The target is the bacterial sulfur carrier protein ThiS: MQVQVNSEKIEIEEGLTIDKFFFSYANKEARGVALAVNDSVVSRKDWAQTVLHENDRILIITATQGG

The starting antibody Fv, with heavy (HC) and light (LC) chains each numbered sequentially, is: VH: QVQLVQSGAEVKKPGASVKVSCKASGYTFTDYPLNWVRQATGQGLEWMGGMNLEYGDTGYAQKFQGRVTMTTNTAISTAYMELSSLRSEDTAVYYCVRINQFFDGSPFPTKVEPWGQGTLVTVSS VL: QSVLTQPPSASGTPGQRVTISCSGSSSKIANYFISWYQQLPGTAPKLLIYSNNNRPSGVPDRFSGSKSGTSASLAIGGLQSEDEADYYCAAIFFSEVTREVFGGGTRLTVL

The two are predicted to dock like this:
């Protein structure tokens, strides 16, 4: 199925939860990351139970360290 | 240095099974996915399946579903690929390869490296 | 079977620029990350290009990748005799594991 990640369209398997998508897409050392689906932030505790759907808009945001 | 070292060549009869090992060093074994790819002599590369070591998931190419099993021993940083009901067309070099996904703010951080040195499996009657 | 189609062979002379194509069925290739691998005889494949157009450290800048619409391309500028090898494209997509689909490969001959 098609989803959008930070402005890029990508193909992922149907029925993925956010936690499995994130580990496949990025390594787990990416701490300080916030993730939103369709403009709604999803708390990390909810990632394992949140299923992605066709044309979902996923935004991955890294923490800014000032500057 | 990051390295994948595979077990040695094997000769098998049709109907047997083979289990190829892949020992990782130089990185945290469970932080990265691992794939298995094979190549028959004079042929192209063929993805067999992959492993998500954080969550213990496996996914296999449909061609191998029911014949392949991928497992790990995390205490020794080693992955295994077992292929059963061997046929002559399974004669190939089998590779393990790390999926080096690195998110640094870039949206596309996936490198497929390093590869193991390969394990020749010969199936002959 | 291969979802990605590559020409089975390509050739060039030293100093030329050679392009190897990788095309998918329809526009789906636009949604995949494309990797390119070099395989010298008797060796494991080596990553040349990841995520469509990025070179890993140690790969010369005469290797470049691009993707548009229904196809991806590997370009090799300033062709050298050591570039004689098999070249594979692969499409990457994400599931519970990282899946790859390989092209059929292109044998490059340097004349």

All structures and effects on binding described here are computed predictions, not measurements.

The first mutant changes LC Asn31 to Arg and LC Phe94 to Gly, and is expected to be a weaker binder than the starting design, which remains the reference. The original residues both touch target Ile10 and make backbone hydrogen bonds to target Glu11 and Glu13, respectively. The mutant cannot be placed reliably, but losing the Phe ring plausibly uncovers a hydrophobic patch.

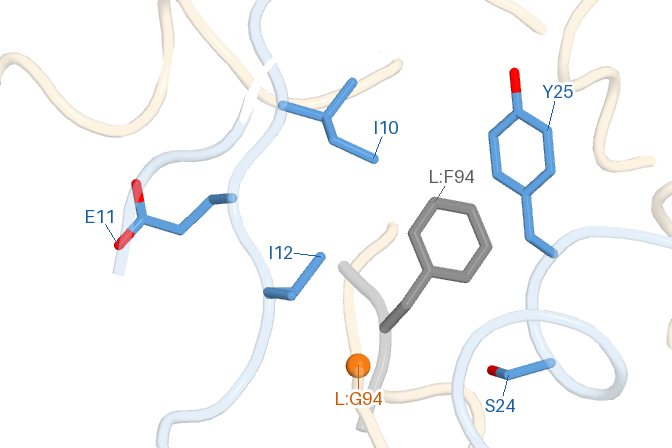
LC Phe94 to Gly, overlaid on the reference pose near target Ile10, Ile12 and Tyr25, with the old side chain gray, the new orange and the target blue. Only one of the repeated predictions is pictured each time, with dashes for its possible hydrogen bonds; a bond that most other predictions lack is treated as absent in the text.

Changing HC Tyr55 to Phe and LC Asn31 to Glu is predicted to impair binding. HC Tyr55 lies against target Asp19 and Phe23. No dependable pose emerges, though a new acid beside target Glu11 could be repelled.

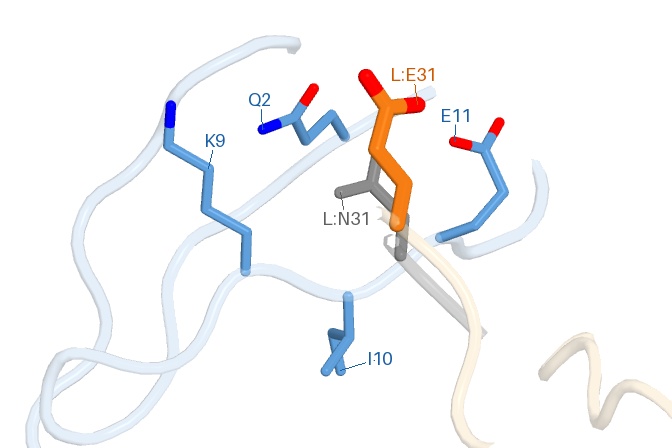
LC Asn31 to Glu, with target Gln2, Lys9 and Glu11.

The next mutant combines HC Asn52 to Trp, HC Glu54 to Gln, HC Gln101 to Tyr and LC Asn31 to Tyr, and is expected to bind more weakly. It removes the charge paired with target Lys28 and puts large rings at three polar contact positions. With the pose uncertain, no single cause can be assigned.

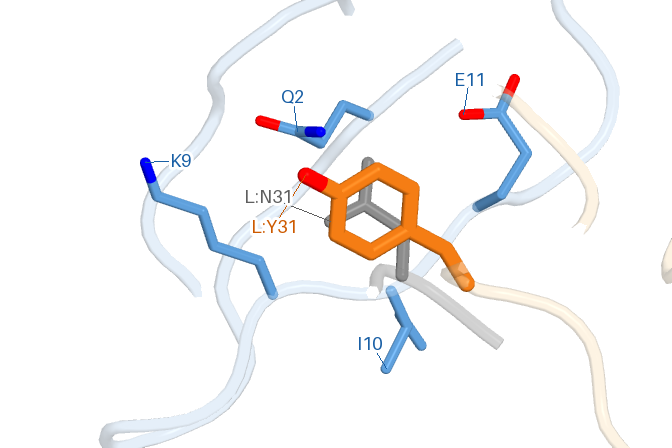
LC Asn31 to Tyr, with target Gln2, Ile10 and Glu11.

LC Thr98 to Glu with LC Arg99 to Tyr is predicted to impair binding. LC Thr98 only grazes target Ser24, LC Arg99 has no consistent partner, and the mutant's placement is unresolved, so the contacts do not explain the loss.

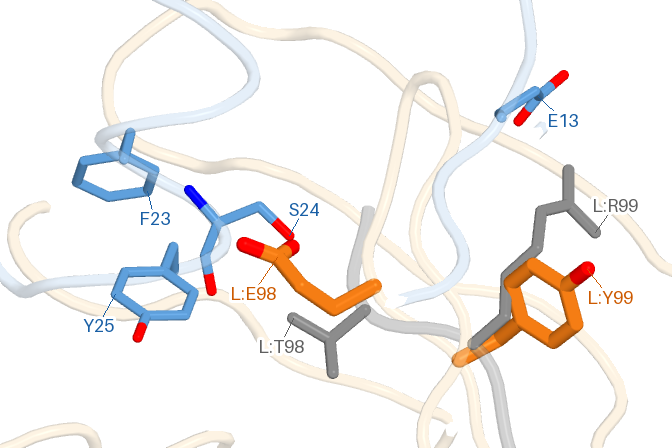
LC Thr98 to Glu and LC Arg99 to Tyr, overlaid on the reference pose near target Glu13 and Ser24.

HC Asp31 to Leu and HC Tyr55 to Pro leave predicted binding about the same, and are not kept. The Leu gives up a salt bridge to target Lys28 but also removes a negative charge near target Glu29, effects that may cancel. The Pro still touches target Phe23.

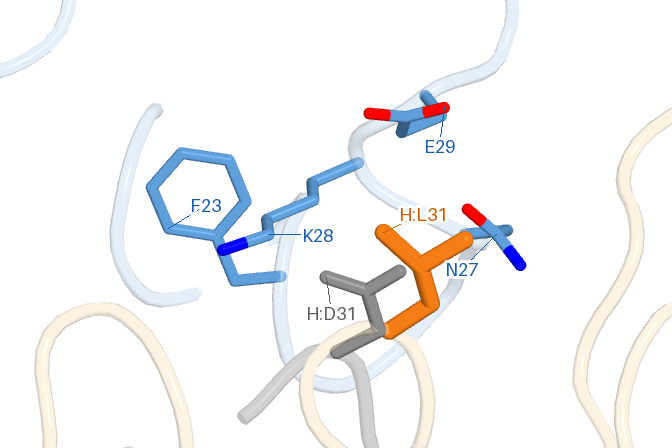
HC Asp31 to Leu, with target Lys28 and Glu29.

With HC Asp57 to Trp and HC Gln101 to Asn, the mutant is expected to be a much stronger binder and becomes the reference. The Trp trades a salt bridge to target Lys20 for packing across target Asp19, Lys20 and Phe23. The shorter amide at HC 101 hydrogen bonds to the backbone of target Ser24 and Ala26 as well as Phe23. Broader burial, a closer polar fit, or both may account for the gain.

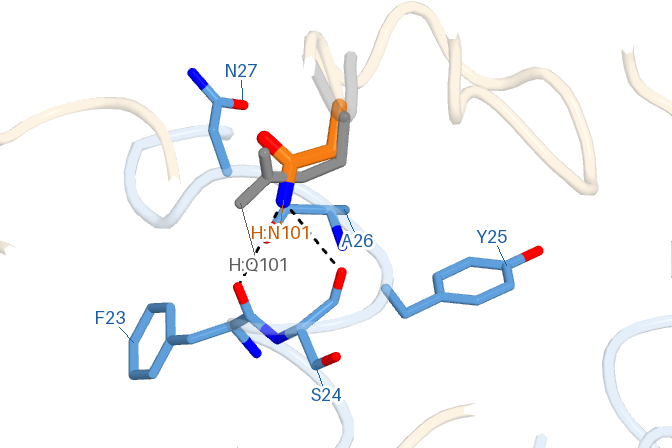
HC Gln101 to Asn, with target Phe23 through Asn27.

Editing HC Pro33 to Ile and LC Phe93 to Lys is predicted to impair binding, so the reference stands. Locally both look useful: the Ile meets target Ser24, and the Lys forms a salt bridge with target Glu13. Losses elsewhere, including the hydrogen bond from the HC Pro107 backbone to target Tyr25, may outweigh these additions.

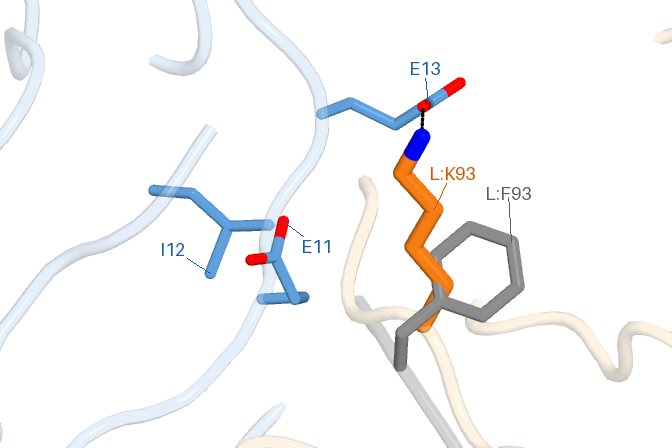
LC Phe93 to Lys, with target Glu11, Ile12 and Glu13.

HC Pro33 to Ile returns alongside HC Gly105 to Leu, LC Phe33 to Leu and LC Thr98 to Ile. The set is predicted to improve binding greatly, and all four edits enter the reference. Both new Ile residues rest against target Ser24, HC Leu105 reaches target Thr62, and LC Leu33 keeps the contacts with target Glu8 and Ile10. Some hydrogen bonds from HC Asn101 and HC Pro107 disappear, while the backbones of HC Phe102 and HC Phe103 pair with that of target Tyr25. This suggests a reseated HC loop, although no one edit can be credited.

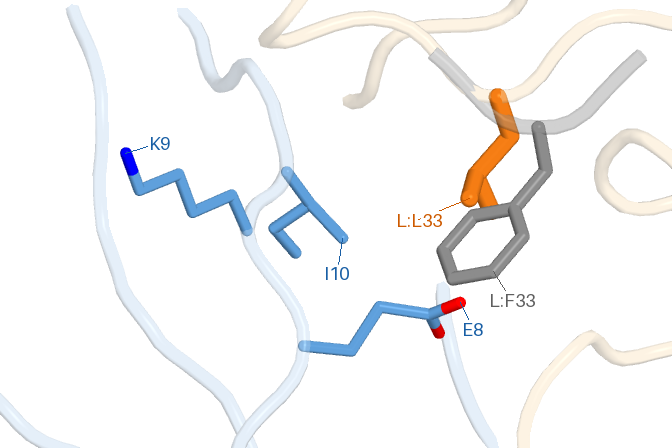
LC Phe33 to Leu, with target Glu8, Lys9 and Ile10.

HC Asn101 to Leu plus LC Asn31 to Gly is expected to give a much weaker binder. The edits remove one amide lying against target Ala26 and Asn27 and another hydrogen bonded to target Gln2. Those polar groups may matter, but there is no trustworthy mutant pose to examine.

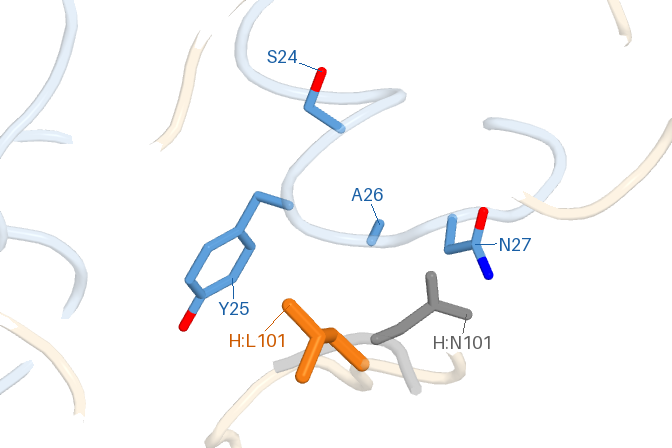
HC Asn101 to Leu, with target Ser24 through Asn27.

Changing HC Asn101 to His and LC Phe93 to Lys is predicted to improve binding, and this mutant becomes the reference. The His stays against target Ala26 and Asn27. The Lys extends from target Glu11 to Ile12 and Glu13, an acidic stretch that should suit its charge. Elsewhere, HC Glu54 and HC Tyr55 engage target Arg31. The same Lys appeared in an unsuccessful pair, so its value may depend on the accompanying residues.

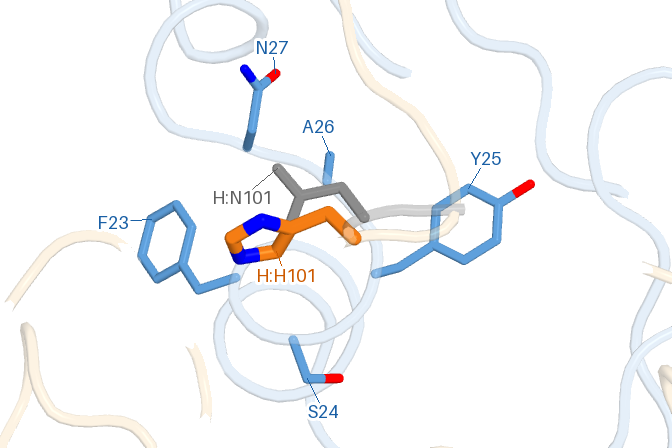
HC Asn101 to His, with target Phe23 through Asn27.

HC Leu105 to Arg and LC Lys93 to Arg are predicted to impair binding severely. In the reference, HC Leu105 now lies on target Glu29 and Ala30, with its backbone bonded to target Asn27. Arg there holds no lasting contact, while LC Arg93 loses target Glu13. A nearby acid is evidently no guarantee of a salt bridge.

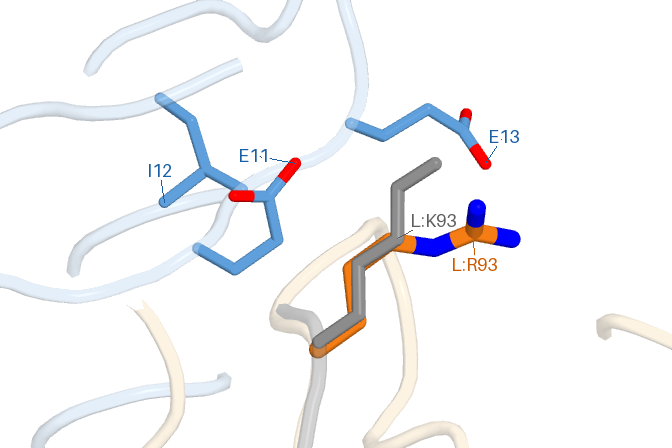
LC Lys93 to Arg, with target Glu11, Ile12 and Glu13.

A mutant carrying HC Trp57 to Thr and HC Asp104 to Gln is expected to be a far weaker binder. The small Thr no longer covers target Lys20 and Phe23. The Gln exchanges the hydrogen bond and packing with target Asn27 for a bond from its backbone to target Tyr25. Either loss could be responsible, and the links to target Arg31 also vanish.

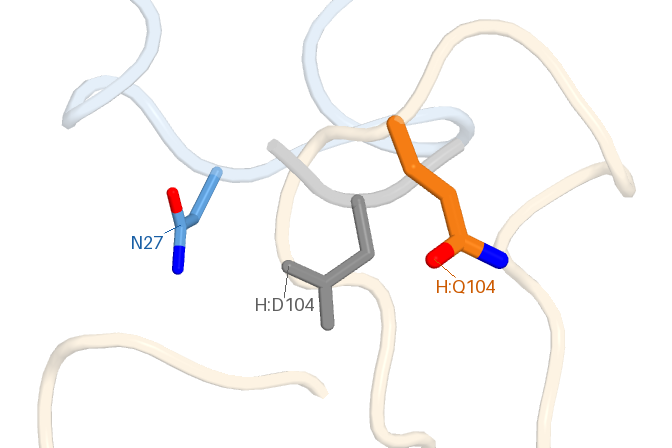
HC Asp104 to Gln, with target Asn27.

HC Ser106 to Arg with LC Asn31 to Gln makes little difference to predicted binding, and the reference is unchanged. The Gln preserves the backbone pairing with target Glu11 and adds a hydrogen bond to that residue, while HC 106 stays peripheral. Any benefit may be offset by HC Leu105 losing its hold on target Asn27 and Glu29.

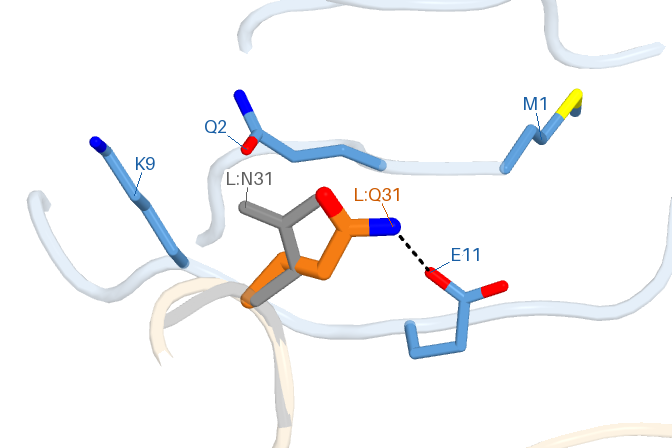
LC Asn31 to Gln, with target Gln2 and Glu11.

Editing HC Phe103 to Ala and LC Phe94 to Leu is predicted to impair binding greatly. The HC Phe103 side chain sits among target Tyr25, Ala26, Ala30 and Ile60, of which Ala reaches only Tyr25. LC Leu94 retains and even extends its predecessor's contacts, so the missing HC ring is the likelier cause.

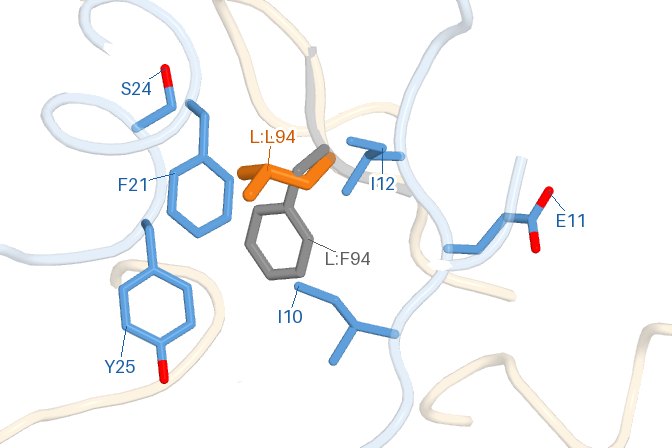
LC Phe94 to Leu, with target Ile10, Phe21 and Tyr25.

HC Phe103 to Asp together with LC Ile92 to Val is expected to yield a weaker binder. The Asp touches only target Ala26 and loses the backbone pairing with target Tyr25 and Asn27, probably because a carboxylate fits poorly on this largely nonpolar patch. LC 92 merely brushes target Glu11 before and after.

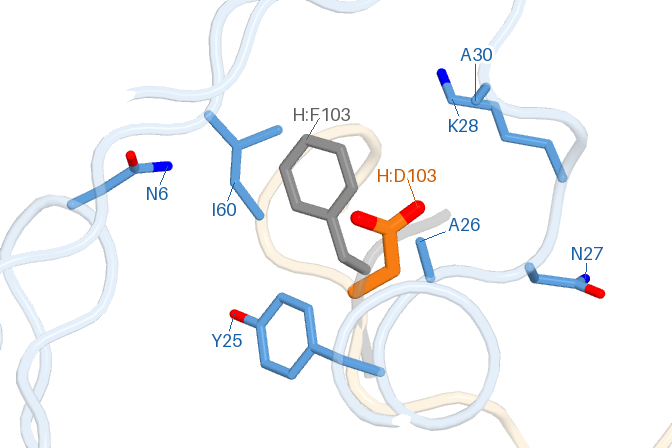
HC Phe103 to Asp, with target Tyr25, Ala26, Ala30 and Ile60.

HC Glu54 to Asp and HC Phe103 to Ile are predicted to impair binding. The Ile keeps the backbone bonds and most of the packing but misses target Ala30, suggesting that shape matters as well as hydrophobicity. The shorter acid switches its salt bridge from target Arg31 to Lys28, which may also contribute.

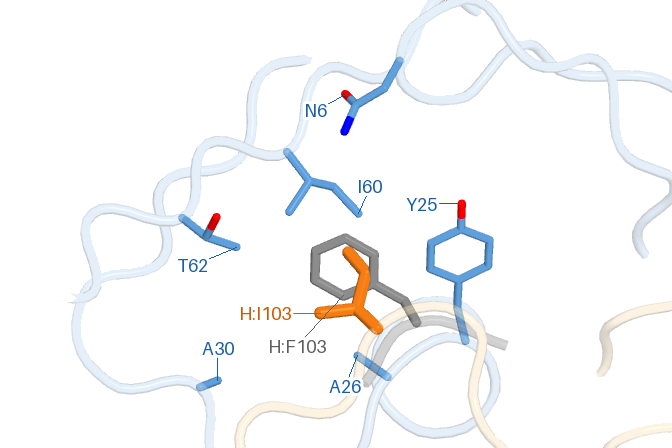
HC Phe103 to Ile, with target Tyr25, Ala26, Ala30 and Ile60.

With HC His101 to Glu and LC Asn31 to Gly, the mutant is expected to bind more weakly. The Glu only skims the target loop that His rested on, and HC Phe103 loses its backbone bond to target Asn27. The Gly still pairs with the target backbone but has no side chain to reach target Gln2. Either loosening could explain the result.

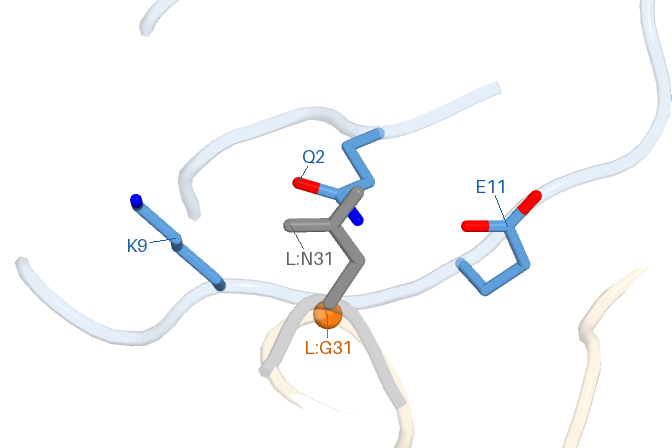
LC Asn31 to Gly, with target Gln2, Lys9 and Glu11.

The best design overall carries HC Pro33 to Ile, Asp57 to Trp, Gln101 to His and Gly105 to Leu, with LC Phe33 to Leu, Phe93 to Lys and Thr98 to Ile. It is expected to be a much stronger binder than the starting design, and its interface is modelled with confidence.

Its sequence is: VH: QVQLVQSGAEVKKPGASVKVSCKASGYTFTDYILNWVRQATGQGLEWMGGMNLEYGWTGYAQKFQGRVTMTTNTAISTAYMELSSLRSEDTAVYYCVRINHFFDLSPFPTKVEPWGQGTLVTVSS VL: QSVLTQPPSASGTPGQRVTISCSGSSSKIANYLISWYQQLPGTAPKLLIYSNNNRPSGVPDRFSGSKSGTSASLAIGGLQSEDEADYYCAAIKFSEVIREVFGGGTRLTVL

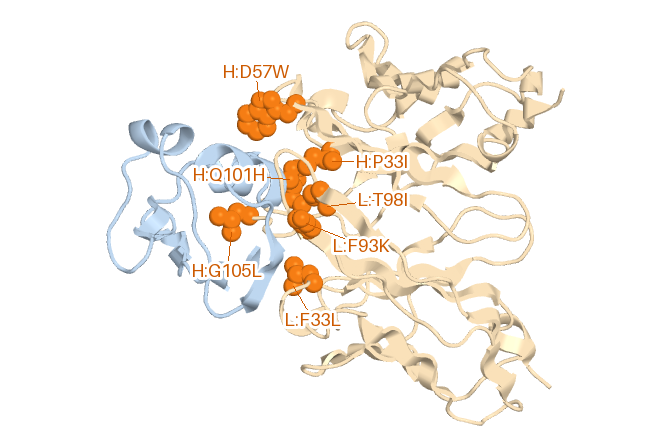
The final complex, with ThiS pale blue, the antibody pale orange and the side chains that differ from the start as orange spheres.

Because edits always came in groups, the preferences at each position are inferences. The predictions favor large hydrophobic side chains at three sites: Trp at HC 57 over target Lys20 and Phe23, Phe at HC 103 among target Tyr25, Ala26, Ala30 and Ile60, and Phe at LC 94 against target Ile10, Phe21 and Tyr25. Aliphatic residues at HC 33, HC 105, LC 33 and LC 98 are favored as a set.

Around this packing, the predictions favor backbone pairing of HC 102 and 103 with the target's Tyr25 to Asn27 segment, and of LC 31 and 94 with its Glu11 to Glu13 segment. The preferred polar residues are His or Asn at HC 101, Asp at HC 104 beside target Asn27, Glu and Tyr at HC 54 and 55 facing target Arg31, an amide at LC 31 and, in the final context, Lys at LC 93. The predictions argue against shrinking the aromatic anchors, or placing Glu at HC 101, Asp at HC 103 or Arg at HC 105.